# Fitting a nanobody to a RelE/StbE toxin

How can a binder cover greasy side chains when charged ones lie right beside them? This site, on a RelE/StbE-family mRNA interferase toxin from Labrys, mixes leucines, prolines and a tryptophan with several arginines. Burying nonpolar surface is generally favorable, but burying a charge without a partner is costly.

Target: MQVRWTTPALSDIEHIHAWHKPHSEHDAAKLVSRLRERAESLAALPKQGRPGRVAGTRELTVSGTSYLILYRLRGDYVDLLRVLHTRQQWPLKS

Starting nanobody: QVQLVETGGGLVQAGGSLRLSCATSGFDLIFYSAGWYRQAPGKERELVASIGVLGNTKYADSVKGRFTISRDNAKNTISLEMNSLKPDDTAVYYCNIFDNLHKPSHNWGQGTQVTVSS

Here is the predicted structure of the unmutated complex.
Amino acid sequence: MQVRWTTPALSDIEHIHAWHKPHSEHDAAKLVSRLRERAESLAALPKQGRPGRVAGTRELTVSGTSYLILYRLRGDYVDLLRVLHTRQQWPLKS
Amino acid sequence: QVQLVETGGGLVQAGGSLRLSCATSGFDLIFYSAGWYRQAPGKERELVASIGVLGNTKYADSVKGRFTISRDNAKNTISLEMNSLKPDDTAVYYCNIFDNLHKPSHNWGQGTQVTVSS
């Protein structure tokens, strides 16, 4: 199957990199590289993620990180929907 | 063209209930976290409930246990069930979606007025 990066998923990767960069630019780059590798592995093993909490989606937990990849299978494609922290945070304290 | 349309507001007695609905269009809701805000006269707009892409929810302390946010991605709708309403809940209610930085989009609807009388 072919992996497709949606704009929201690409933006998630950019945000994750920016969030981690102040602590260690090297570790931020390694994290993003790991997330990209695991996402691309879905081309060969599209069902390795679990059935997702949202109907019609699947979730792949990325071992050794605090992130998961939310994706769906569409014809010959794996659509990467989002890359999310496993403990989703409240959007800025209200 | 991102559009958000709020409905379901009205006048209700204290202790009553309302269900708000947010119709979304111009995007696929499945990609986004979403929330309900409210703004009382002379106050800043505040986030009262949010729902993540994965369906997890969070509530402001002032509404926890009384309000329930939900989403229906197939119908492009976000809902707010409001129970045990208090006069302090009187406000214009707005829905929105969040970007990756958890900031609301710039596309606000007109809102829907909720008025709770004692």

All structures and mutational effects here are inferred from computer predictions, not measured. Numbering runs sequentially along each chain, without an antibody scheme, and residues belong to the nanobody unless labeled as the target's. Each step is compared with the baseline, the best design so far.

## Step 1: CDR3

Asn100Thr has a clear predicted consequence for complex formation: a large gain. Asparagine hydrogen-bonds to target Asp12 and the backbone of target Pro8. Threonine instead rests against target Pro8 and Ser11 and hydrogen-bonds to target His15. Its methyl and hydroxyl groups plausibly suit this partly nonpolar helix face. Thr100 enters the baseline.

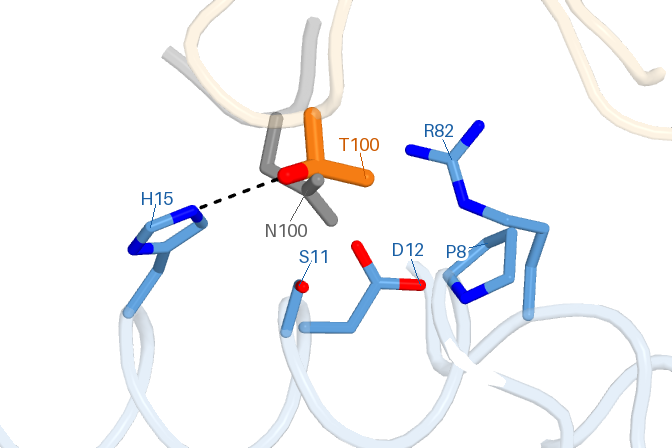
Asn100Thr beside target Pro8, Ser11, Asp12 and His15, with the old side chain gray, the new one orange and target residues blue. These views use one predicted model apiece and draw its polar contacts as dashes; the discussion ignores those that don't recur across predictions.

## Step 2: CDR1 and CDR2

Versus the baseline, Ile30Gln + Val53Trp is predicted to bind far worse. Originally, Ile30 touches target Val54, and Val53 lies against target Arg82 and Leu84. The variant cannot be placed reliably, so added polarity at 30 and added bulk at 53 remain only suspects. Neither is kept.

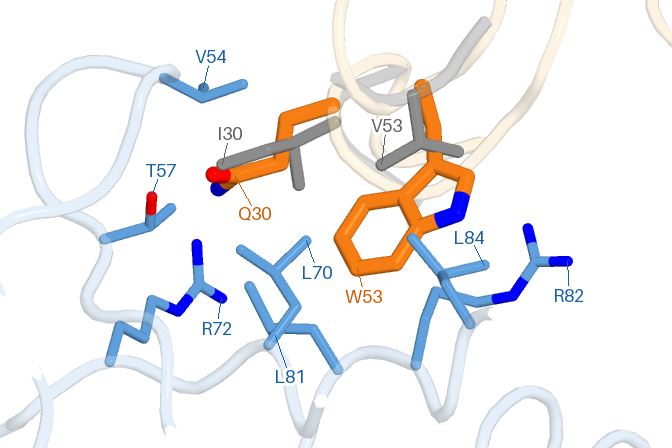
Ile30Gln + Val53Trp, overlaid on the baseline pose, near target Val54, Arg82 and Leu84.

## Step 3: CDR2 and CDR3

The computed binding call for Ile51Val + Asn56Tyr + Phe98Tyr is a loss. Tyr56 reaches target Arg53, but Tyr98 lacks phenylalanine's contact with target Trp90, and Val51 gives up a marginal touch there. Neighboring contacts also rearrange. Poorer coverage of the indole may outweigh the new contact, and the baseline stands.

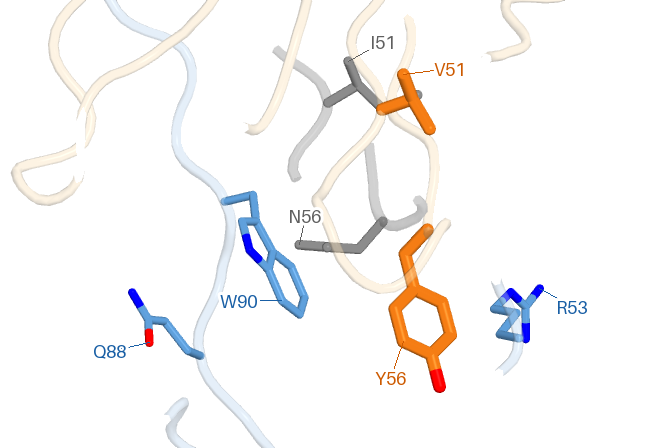
Ile51Val and Asn56Tyr with target Arg53, Gln88 and Trp90.

## Step 4: CDR1, CDR2 and CDR3

The Phe31Ser + Ser50Asp + His106Glu variant is expected to gain affinity. Ser31 drops the ring's contacts with target Thr6 and Leu81, but retains target Pro8 and a backbone hydrogen bond to target Arg82. Ile30 moves from target Val54 to target Thr57 and Leu81, perhaps using the vacated room.

Position 50 trades target Trp90 for a hydrogen bond to the backbone of target Leu92, while 106 makes no lasting contact in either form. Credit cannot be divided, and all three mutations carry forward.

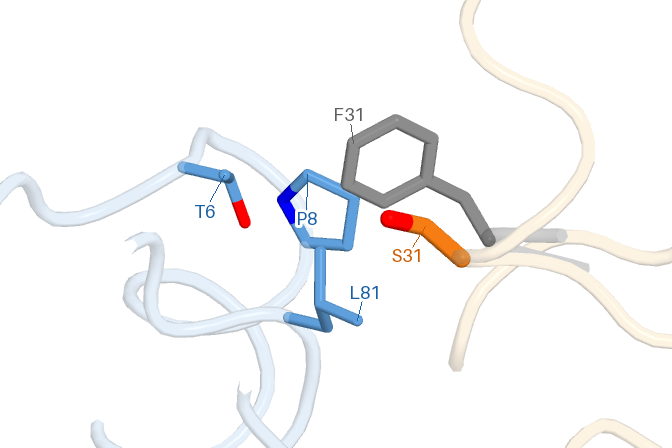
Phe31Ser with target Thr6, Pro8 and Leu81.

## Step 5: CDR1 and CDR2

For Ile30Arg + Ser31Phe + Asp50Ser, the modelled consequence is a large loss. Ile30 sits among target Thr57, Arg72 and Leu81, whereas arginine brings a like charge close to target Arg72. The pose shifts and the salt bridge from Asp28 to that arginine disappears. Phe31 reaches target Leu70 and Leu81, and Ser50 lets go of target Leu92. Repulsion is a likely contributor; we keep the baseline.

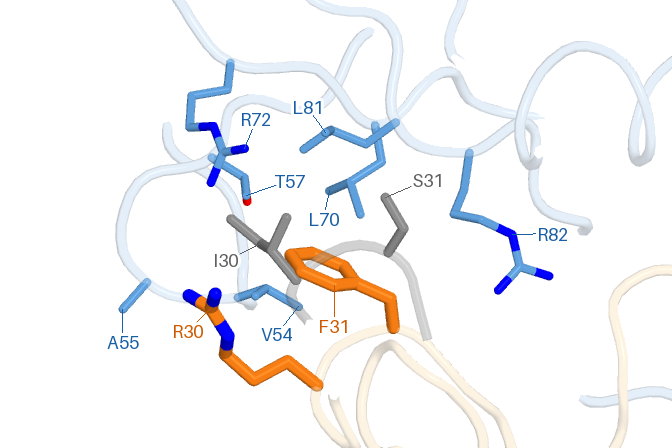
Ile30Arg and Ser31Phe near target Val54, Leu70, Arg72 and Leu81.

## Step 6: CDR1

Against the baseline, Ile30Arg alone is predicted to bind far worse. No dependable pose emerges, but this substitution is evidently sufficient for a large loss. Presumably it both removes a snug nonpolar contact and adds positive charge beside target Arg72. Ile30 stays.

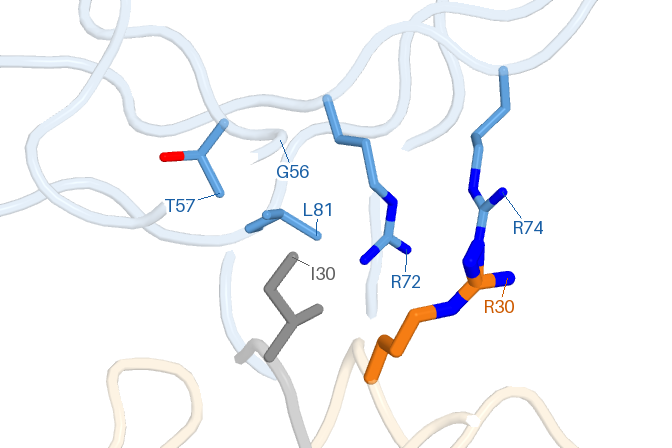
Ile30Arg with target Thr57, Arg72, Arg74 and Leu81.

## Step 7: CDR1 and CDR2

For Ser31Arg + Tyr32Asn + Gly55Arg, the predicted binding call is a large loss. In the baseline, Ser31 and Tyr32 both meet target Pro8, and Gly55 grazes target Val54. The variant's placement is uncertain. Adding arginines near a cationic surface and removing a ring from proline could each hurt, and we discard the set.

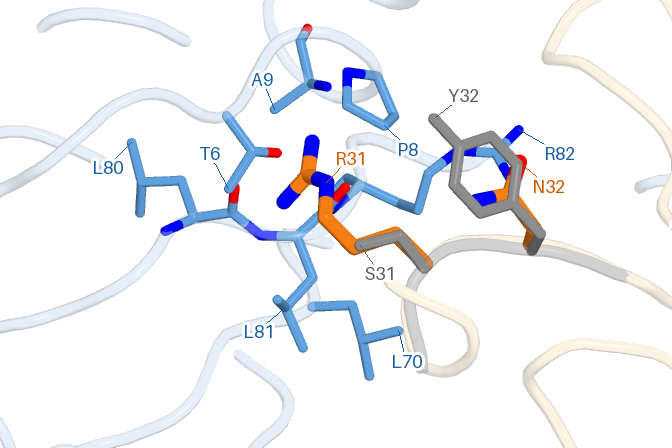
Ser31Arg and Tyr32Asn, overlaid on the baseline pose, near target Pro8 and Arg82.

## Step 8: CDR2

The Asp50Gly + Ile51Lys variant is expected to gain affinity. Gly50 surrenders the hydrogen bond to target Leu92, and both new residues merely brush target Trp90. Meanwhile Phe98 gains contact with that tryptophan as Asn56 loses it. Removing aspartate may let the rings settle together, although lysine's share is unknown. Both mutations join the baseline.

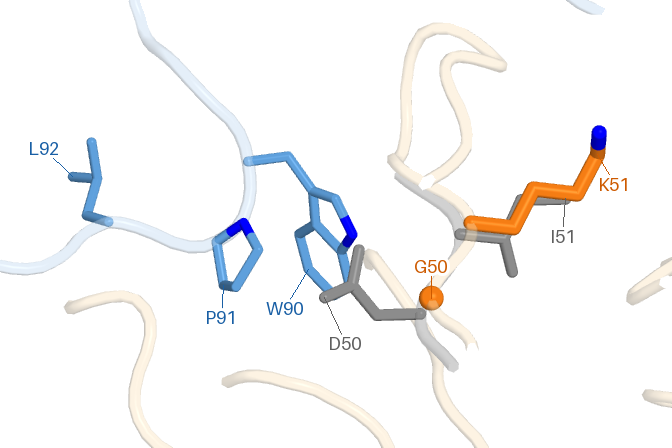
Asp50Gly + Ile51Lys with target Trp90, Pro91 and Leu92.

## Step 9: CDR1

Ile30Asp affects predicted complex formation with a loss. Aspartate forms a salt bridge with target Arg72 and still touches target Leu81, but loses target Thr57; His102 also fits less closely against target Gln88. The new ion pair apparently fails to repay the cost of desolvating a carboxylate and giving up isoleucine. We retain Ile30.

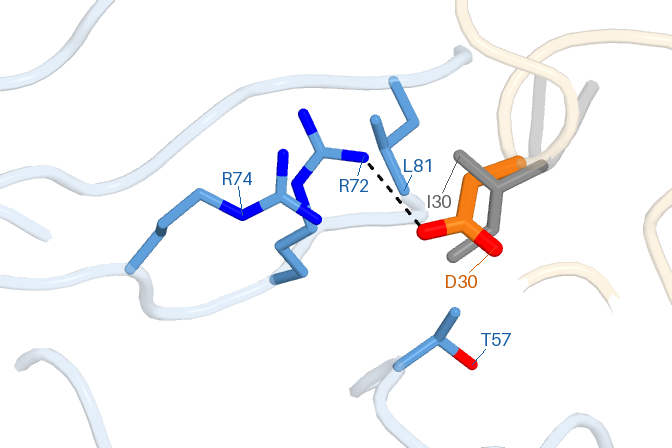
Ile30Asp with target Thr57, Arg72 and Leu81.

## Step 10: CDR1

Versus the baseline, Ile30Arg + Ser31Phe is modelled to bind worse. Arg30 again approaches target Arg72, the pose shifts, and Asp28 loses its salt bridge. Phe31 covers target Val54, Thr57 and Leu81, partly replacing isoleucine. That might cushion the loss, but the baseline has changed since step 6, so the comparison is imperfect. The pair is dropped.

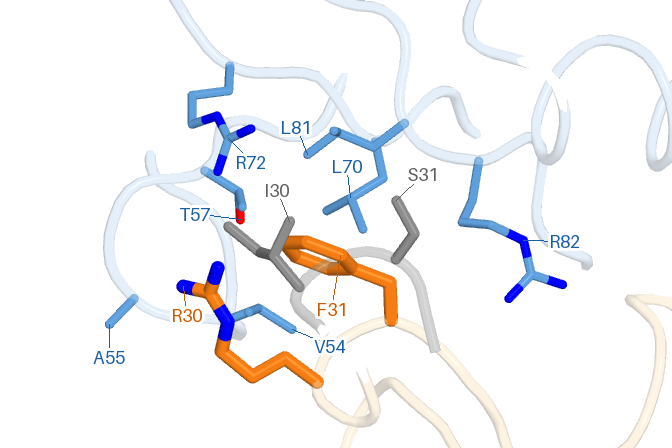
Ile30Arg + Ser31Phe near target Val54, Thr57, Arg72 and Leu81.

## Step 11: CDR2 and CDR3

The computed call for Gly52Gln + Leu54Met + Leu101Phe is a large loss of binding. Gln52 leans on target Trp90, and Met54 keeps leucine's partners, target Arg53, Leu70 and Leu84, while adding target Glu59. However, Phe101 loses target His15, and His102 loses its hydrogen bond to target Gln88. A loosened CDR3 may outweigh the added CDR2 contacts. Nothing carries forward.

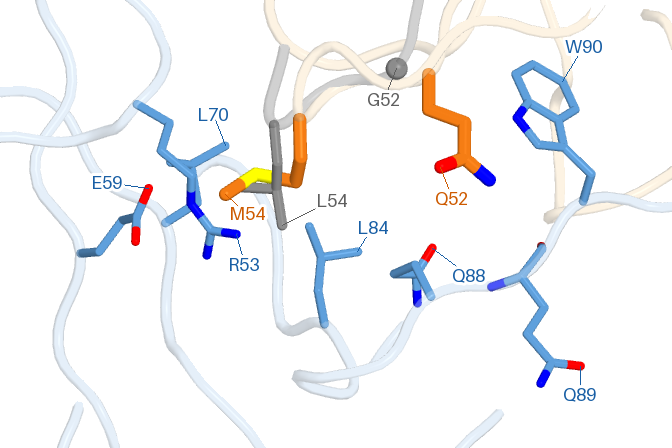
Gly52Gln and Leu54Met with target Arg53, Glu59, Leu70, Leu84 and Trp90.

## Step 12: CDR1

The Ile30Trp + Ser31Tyr variant is expected to lose much affinity. Trp30 leaves target Leu81 and spreads over target Ala55, Gly56, Thr57 and Arg72, while Tyr31 adds target Thr6 and Leu81. Yet the Asp28 salt bridge breaks, suggesting that the extra bulk displaces a useful interaction. The baseline remains.

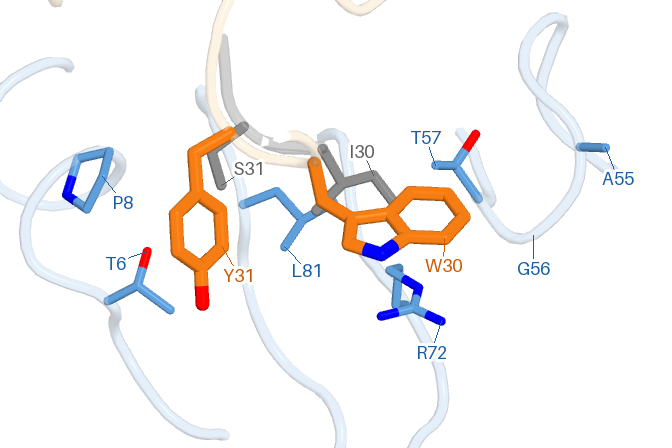
Ile30Trp + Ser31Tyr with target Thr6, Pro8, Thr57, Arg72 and Leu81.

## Step 13: CDR1 and CDR2

For Tyr32Asn + Gly52Ile, the predicted effect on complex formation is a large loss. Baseline Tyr32 lies against target Pro8, and Gly52 skims target Trp90. The variant has no trustworthy pose to explain the result. Both substitutions echo earlier losses, in steps 7 and 11, but neither is isolated or kept.

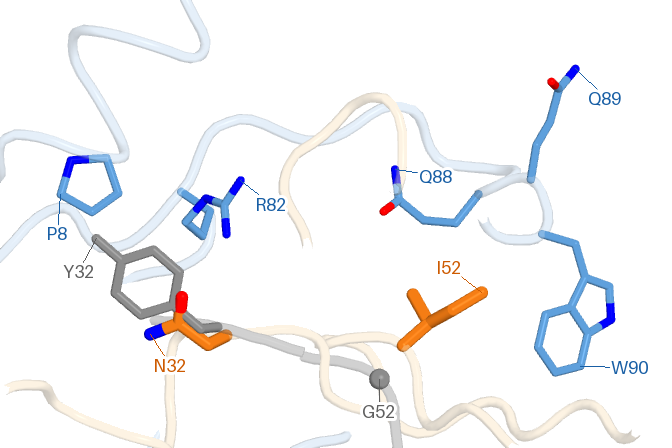
Tyr32Asn + Gly52Ile near target Pro8, Gln88 and Trp90.

## Step 14: CDR1 and CDR3

Relative to the baseline, Asp28Thr + Asp99Gly is predicted to bind far worse. Neutral threonine cannot form aspartate's salt bridge and hardly reaches target Arg72. That is the simplest explanation, although position 99, which has no stable target contact in either form, could influence loop shape. Both aspartates stay.

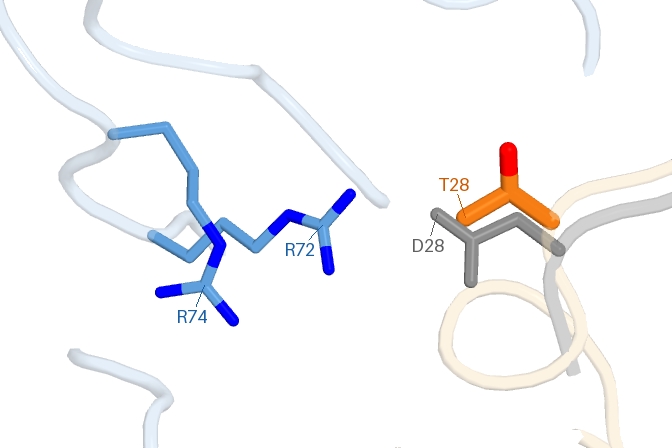
Asp28Thr with target Arg72 and Arg74.

## Step 15: CDR1 and CDR2

The modelled binding call for Asp28Asn + Gly50Asp + Leu54Asn is a large loss. The set neutralizes the partner of target Arg72, restores a charge near target Trp90, and puts an amide where leucine meets target Leu70 and Leu84. Any of these could matter, and the variant's pose is too uncertain to decide. We discard it.

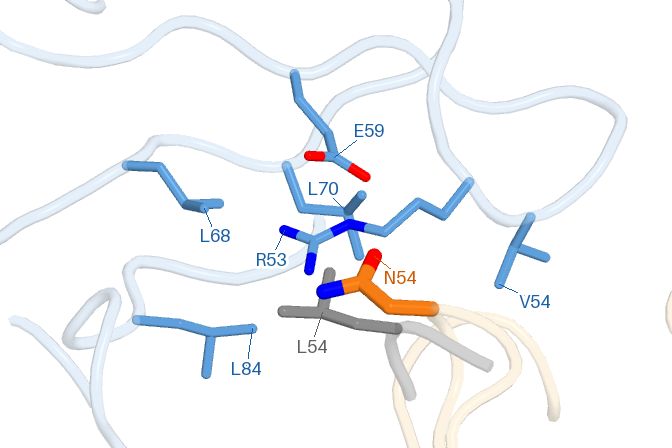
Leu54Asn, overlaid on the baseline pose, near target Arg53, Leu70 and Leu84.

## Step 16: CDR3

The Phe98Leu + His102Tyr variant is expected to roughly keep the baseline's affinity. Leu98 still touches target Trp90, while Tyr102 exchanges histidine's hydrogen bond to target Gln88 for contact with target Pro91. Both positions seem somewhat tolerant, unless the effects cancel. The baseline is unchanged.

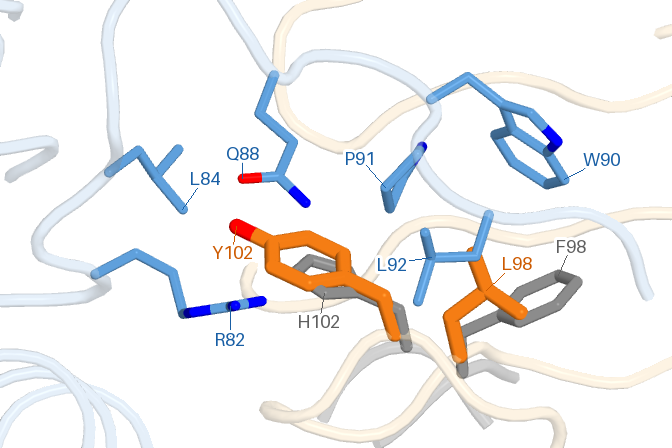
Phe98Leu + His102Tyr with target Gln88, Trp90 and Pro91.

## What this target wants

The best design comes from step 8 and differs from the start by Phe31Ser + Ser50Gly + Ile51Lys + Asn100Thr + His106Glu. Its interface is confidently modelled, and its predicted binding is far better than the start's.

Final nanobody: QVQLVETGGGLVQAGGSLRLSCATSGFDLISYSAGWYRQAPGKERELVAGKGVLGNTKYADSVKGRFTISRDNAKNTISLEMNSLKPDDTAVYYCNIFDTLHKPSENWGQGTQVTVSS

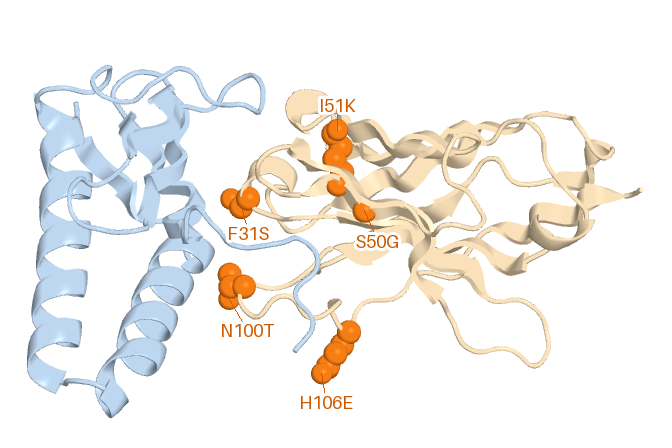
The final complex, with the target pale blue, the nanobody pale orange and side chains that differ from the start as orange spheres.

The predictions most directly favor threonine at 100, against the target helix, and isoleucine at 30, beside target Thr57, Arg72 and Leu81.

Evidence from combined mutations favors an acid at 28 for target Arg72, a small residue at 31 with its backbone bonded to target Arg82, and tyrosine at 32 against target Pro8. It also supports leucine at 54 for target Leu70 and Leu84, glycines at 50 and 52, and a nonpolar residue at 98 for target Trp90. Leu101 and His102 extend the interface to target His15 and Gln88, though 102 may accept tyrosine.

The predictions disfavor either charge at 30, especially a positive one, and bulky CDR1 combinations that gain contact area while breaking the Asp28 salt bridge.